# Nanobody design against a Bacillota dTTP/UTP pyrophosphatase

The starting design is a nanobody (VHH) of 125 residues, modelled against a dTTP/UTP pyrophosphatase from Bacillota. All structures and binding effects described here come from computation, not from measurement.

Target sequence, possibly a single domain of the enzyme: MIILASKSPRRRQLLSMMGLDFIVQTADIDETMDKSQTPAHEVAAVSARKAEKIAWEHPDDVIVSADTIVVIDGKILGKPKDEEDAARMLRLLSGRTHTVYTGLTVHADGESKTQVVGTDVTFRELTDAEIAAYIETKEPMDKAGSYGIQGYGSMFVSHLDGDYFCVMGLPVCTLAGMLRSAGVEILGQI

Starting design: QVQLVESGGGVVQPGRSLRLSCAASGSTSKLYGVGWYRQAPGKQRELVASINMRDGTKNYADSVKGRFTISRDNSKNTMYLQMNSLKPEDTAVYYCYARYIIERTGEGLHLKSYWGQGTQVTVSS

Numbering runs sequentially along each chain, with no antibody scheme applied.

The nanobody sits across a helix and a neighbouring strand of the target. Its CDR3 runs along the strand, with binder L109, L111 and S113 making backbone hydrogen bonds to target T114, S112 and G110. On the helix, target W56 lies against binder Y37, L47, S50 and Y97, while target E52 forms a salt bridge with binder R99. Further out, binder R104 reaches target H41, and binder R54 pairs with target D30.

## 1. Y97->H

Judged against the starting design, the Y97->H mutant is predicted to hold the target more firmly. Binder position 97, at the base of CDR3, rests against target W56 as either tyrosine or histidine, so the contacts do not explain the gain. The smaller ring may fit more easily beside the bulky tryptophan. This mutant becomes the current lead.

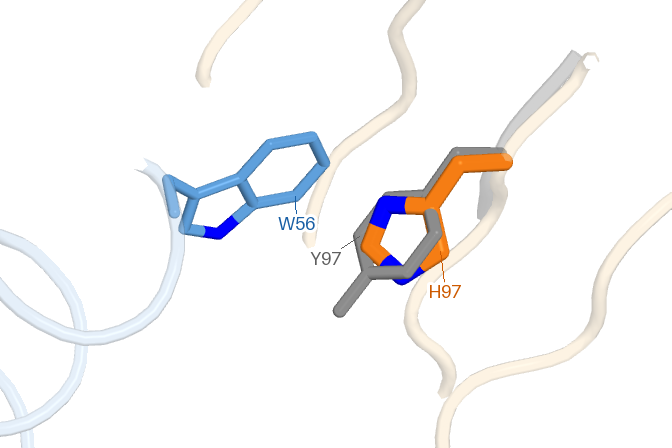
Y97->H next to target W56, with the old side chain in gray, the new one in orange and target residues in blue. The close-ups each come from a single predicted structure, whose polar contacts are dashed; the description keeps to bonds found in a majority of the models.

## 2. R54->T

R54->T neither helps nor hurts predicted binding. In CDR2, the arginine forms a salt bridge with target D30 but also lies against target R49, which carries the same charge. Threonine makes no lasting contact with the target, and binder R104 also loses its packing against target H41. The arginine's attraction and repulsion may roughly cancel, leaving little to lose. The lead keeps R54.

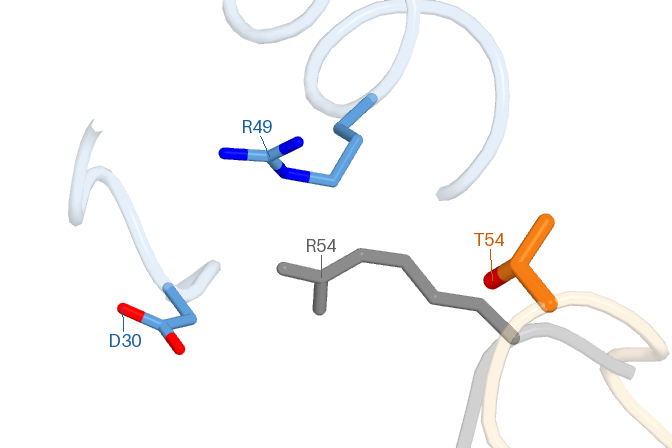
R54->T with target D30 and R49.

## 3. R104->Q

With R104->Q on the binder, predicted binding is up relative to the current lead. This CDR3 residue keeps its hydrogen bond to target H41, though it no longer packs against it. Nearby, binder G106 gains a backbone hydrogen bond with target H41, and binder E107 gains one with target V116 while losing contact with target A40.

Glutamine is shorter than arginine and can hydrogen bond without carrying a charge. It plausibly lets this part of the loop settle where its backbone can pair with the target. The mutation joins Y97->H in the lead.

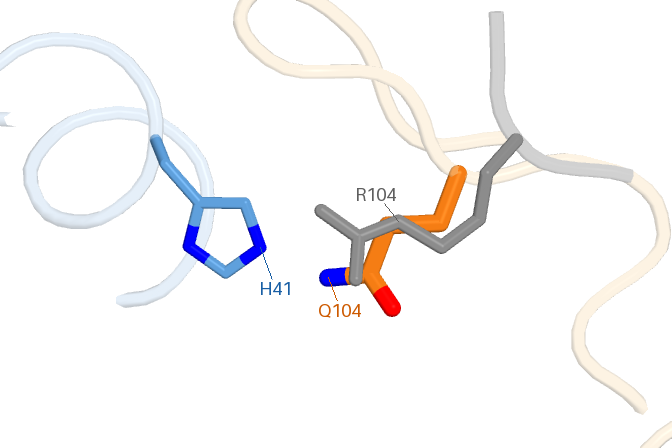
R104->Q with target H41.

## 4. L111->I

L111->I boosts predicted binding. At this CDR3 position, isoleucine keeps the leucine's contact with target E52 and its backbone hydrogen bond with target S112, but drops the packing against S112. Elsewhere, binder R99 now lies against target W56, binder Q104 against target H41 and binder L109 against target A48. R99 gives up its hydrogen bond to the backbone of target G110.

Isoleucine branches close to the backbone and favors an extended conformation, so it may steady this strand-like stretch and help its neighbours seat. The current lead now carries Y97->H + R104->Q + L111->I.

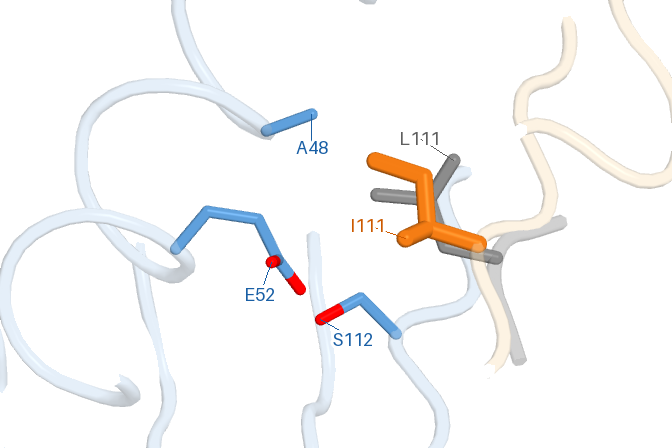
L111->I with target A48, E52 and S112.

## 5. Y32->R

Compared with the current lead, the modelled grip of the Y32->R mutant is neither firmer nor looser. The CDR1 tyrosine rests against target E52, whereas arginine only grazes target A48 and R49 and forms no salt bridge with the glutamate. The tyrosine contact seems to contribute little. Y32 stays.

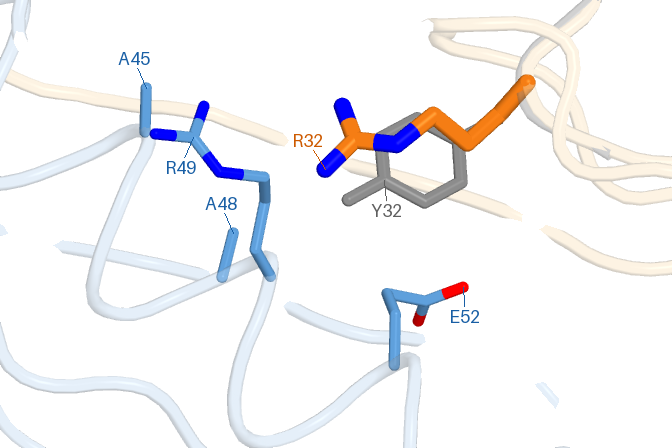
Y32->R with target A45, A48, R49 and E52.

## 6. H97->S

H97->S neither improves nor harms computed binding. Serine loses the histidine's contact with target W56 and finds no steady partner. Meanwhile, binder R99 adds a hydrogen bond to the backbone of target E52 and a contact with target A55.

Those additions may compensate. It is also possible that the earlier gain at position 97 comes mostly from removing the tyrosine, since a residue with no ring does about as well as histidine. The lead keeps H97.

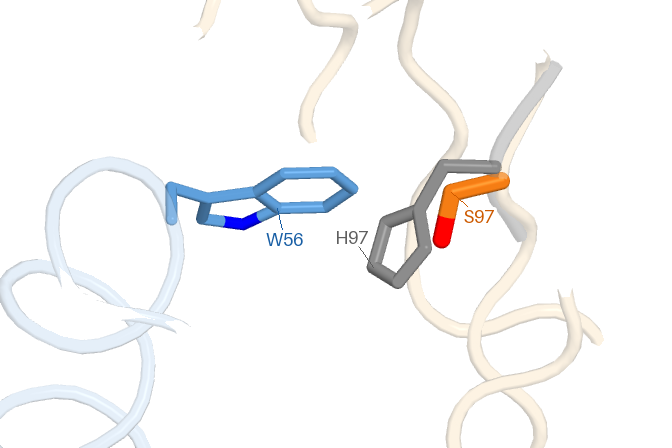
H97->S with target W56.

## 7. R99->L

With R99->L, predicted binding is far down on the current lead. The CDR3 arginine lies against target E52 and W56, forms a salt bridge with E52 and hydrogen bonds to target H107. Leucine retains only the W56 contact. The mutant also loses the contacts of binder I111 with target E52 and binder Y37 with target P59, along with a salt bridge that the lead makes between binder R45 and target D60.

The likely cause is that leucine can replace some of arginine's greasy stem but none of its charged tip, leaving target E52 and H107 without their polar partner. R99 is retained.

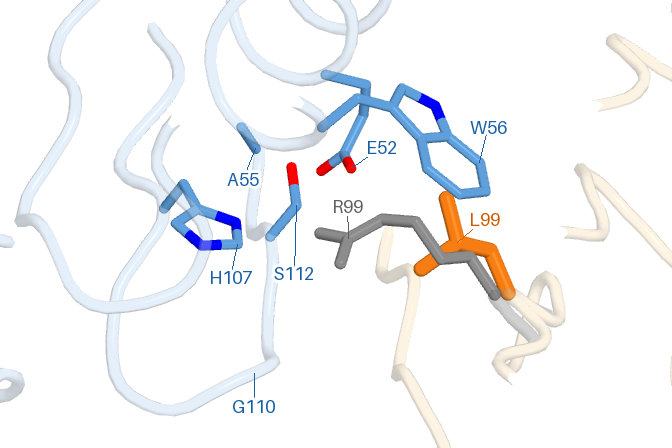
R99->L with target E52, A55, W56, H107, G110 and S112.

## 8. Y32->T

Y32->T leaves predicted binding about where it was. The small threonine only brushes target E52, where the tyrosine makes fuller contact. With both a long charged residue and a short polar one tolerated, this CDR1 position looks peripheral. The lead is unchanged.

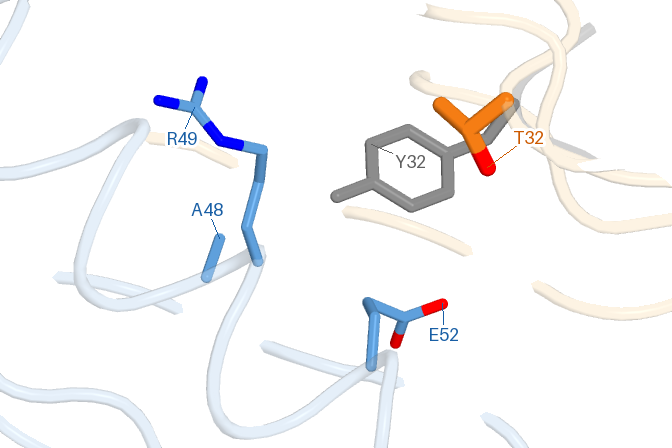
Y32->T with target A48, R49 and E52.

## 9. I111->R

Set against the current lead, the I111->R mutant has a far looser predicted hold. Arginine keeps the backbone hydrogen bond with target S112 and trades the isoleucine's packing against target E52 for a salt bridge. It also hydrogen bonds to target S112 and to the backbone of target A48, and lies against A48. Binder R99 shifts, losing its packing with target E52 while gaining a hydrogen bond to that residue's backbone and a contact with target A55.

The contacts look richer and do not explain the drop. One possibility is that confining a large charged group between helix and strand, near the positive R99, costs more than the new bonds return. I111 stays.

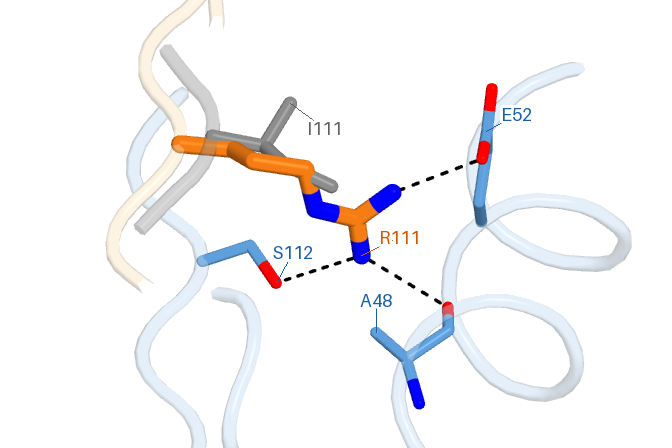
I111->R with target A48, E52 and S112.

## 10. S50->A

S50->A neither aids nor hinders predicted binding. This CDR2 residue touches target W56 as either serine or alanine, which suggests that the hydroxyl is dispensable. Binder Y37 loses its contact with target P59 at no apparent cost. The lead keeps S50.

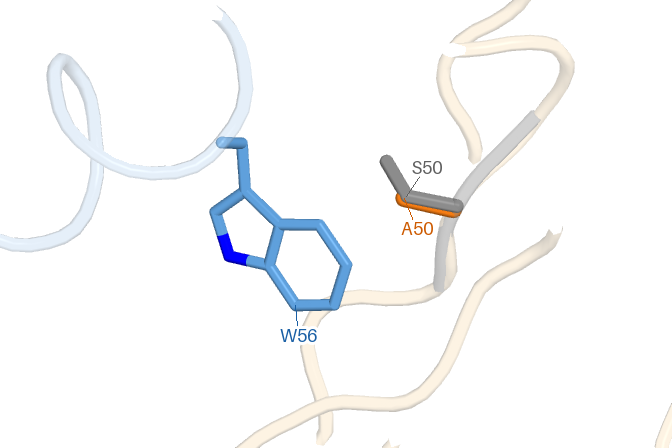
S50->A with target W56.

## 11. V34->N

With V34->N on the binder, computed binding is flat relative to the current lead. Valine and asparagine both make only a glancing contact with target W56. This CDR1 position probably presents too little to the target for its polarity to matter. The mutation is not carried forward.

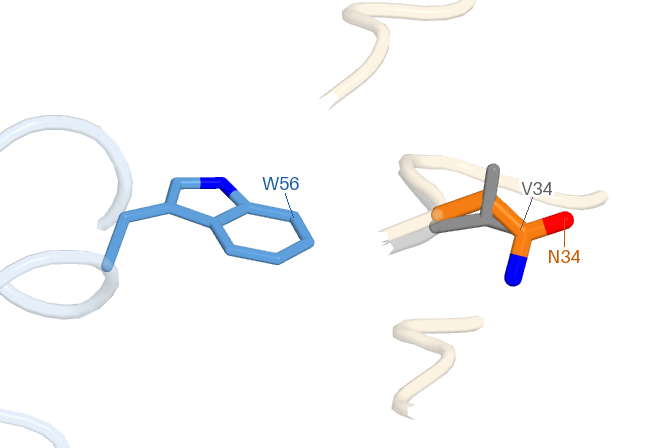
V34->N with target W56.

## 12. G33->S

G33->S leaves modelled binding essentially as it was. The CDR1 glycine hardly reaches target W56, while serine both rests against it and hydrogen bonds to it. A new hydrogen bond replaces bonds that both partners could make with water, which may be why it brings no clear gain. G33 stays.

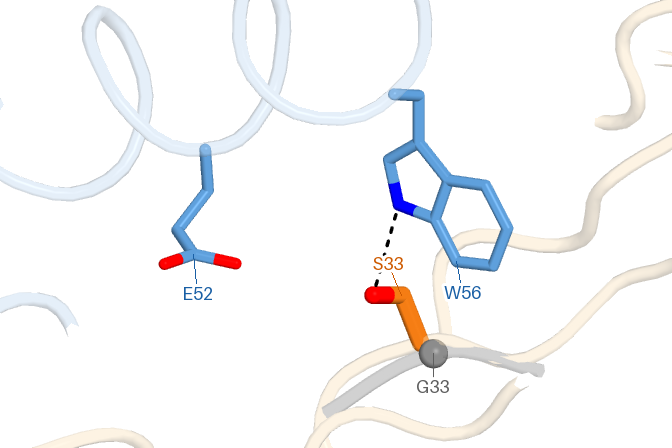
G33->S with target E52 and W56.

## 13. L109->M

The L109->M mutant is predicted to hold the target about as firmly as the current lead. Methionine keeps this CDR3 position's backbone hydrogen bond with target T114 but loses the leucine's contact with target A48. The backbone pairing may count for more here than the exact fit of the side chain. The lead keeps L109.

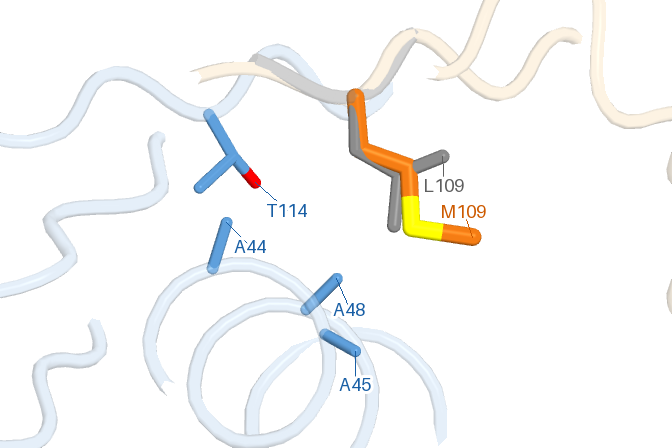
L109->M with target A44, A45, A48 and T114.

## 14. H97->Y

H97->Y, which restores the starting residue, hurts predicted binding. Both rings lie against target W56, and the only contact lost is a hydrogen bond from binder H110 to target E111. The result agrees with the first mutant, now with Q104 and I111 in place. Since histidine and serine perform alike and tyrosine falls short, excess bulk is a reasonable inference, though the contacts do not show it. H97 stays.

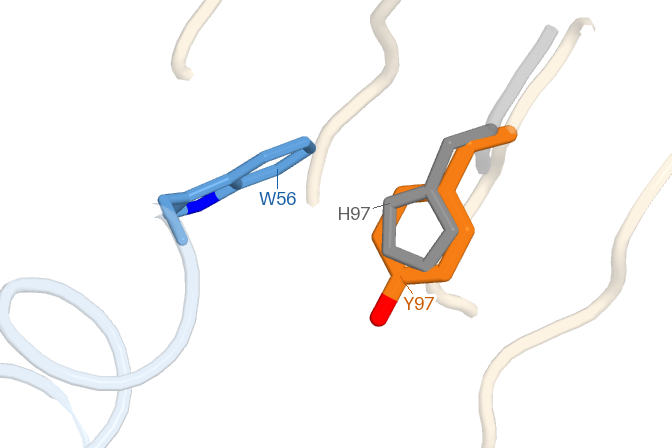
H97->Y with target W56.

## 15. L109->I

With L109->I, predicted binding is level with the current lead. The side chain moves from target A48 to target A44 and A45 on the same helix, and the backbone hydrogen bond with target T114 holds. Packing is lost between binder Y37 and target P59, binder R99 and target E52, and binder Q104 and target H41. This alanine-rich surface seems to accept several hydrophobic shapes. The lead is unchanged.

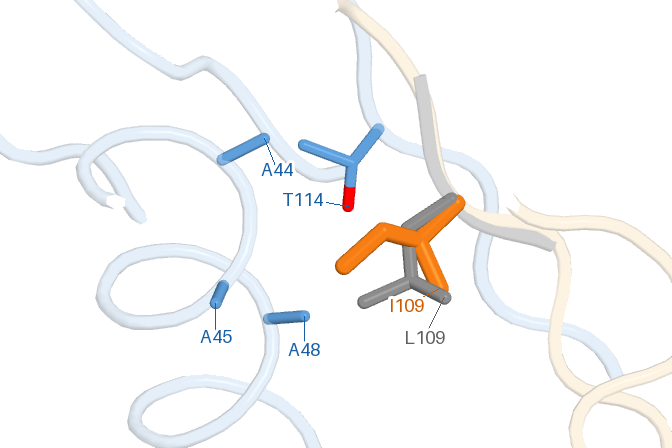
L109->I with target A44, A45, A48 and T114.

## 16. E107->I

E107->I makes little difference to predicted binding. At this CDR3 position, glutamate and isoleucine both lie against target V116 and make the same backbone hydrogen bond with it, so the charge appears unnecessary. The mutant loses the packing of binder Y37 with target P59 and binder R99 with target E52, as well as the salt bridge from binder R45 to target D60. The lead keeps E107.

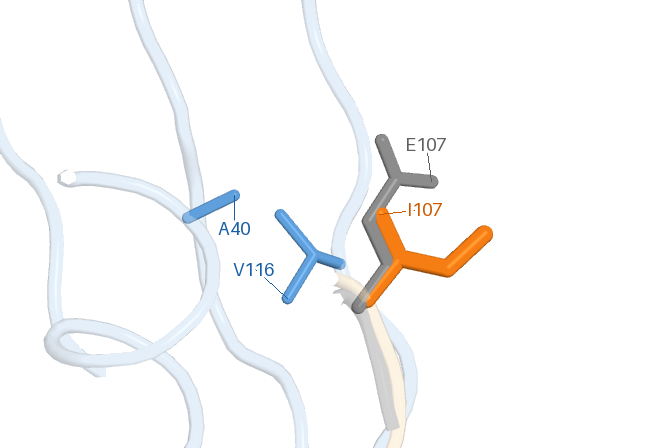
E107->I with target A40 and V116.

## Final design

The best design overall is Y97->H + R104->Q + L111->I. It is predicted to bind far better than the starting design, and its interface is modelled with confidence.

Final sequence: QVQLVESGGGVVQPGRSLRLSCAASGSTSKLYGVGWYRQAPGKQRELVASINMRDGTKNYADSVKGRFTISRDNSKNTMYLQMNSLKPEDTAVYYCHARYIIEQTGEGLHIKSYWGQGTQVTVSS

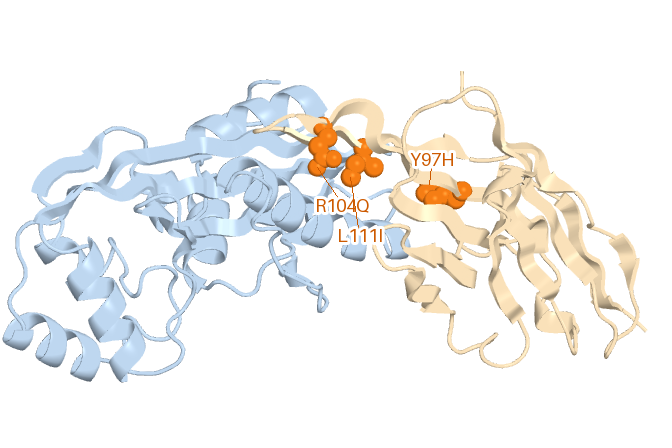
The final complex, with the target in pale blue, the binder in pale orange and the side chains that differ from the start as orange spheres.

## What this target wants

The predictions favor a CDR3 whose backbone pairs with the target strand from G110 to V116, with side chains that suit the adjacent helix. The clearest requirements are at binder positions 99 and 111, which both meet target E52. Position 99 favors arginine, which forms a salt bridge with E52 and reaches target H107. Position 111 favors a compact hydrophobic residue, with isoleucine ahead of leucine. Leucine at 99 and arginine at 111 are the substitutions most worth avoiding, even though the latter adds polar contacts.

Near target H41, the predictions prefer neutral glutamine to arginine at binder position 104. Beside target W56, they prefer histidine or serine to tyrosine at binder position 97. Binder Y37 and L47 also cover W56, and binder W115 meets target P59, but these positions are untested.

Binder position 109 accepts leucine, isoleucine or methionine, and positions 32, 33, 34, 50, 54 and 107 tolerate the substitutions tried without a predicted gain. Across these mutants, the predictions favor a well-seated CDR3 with its R99 salt bridge intact over the mere addition of contacts.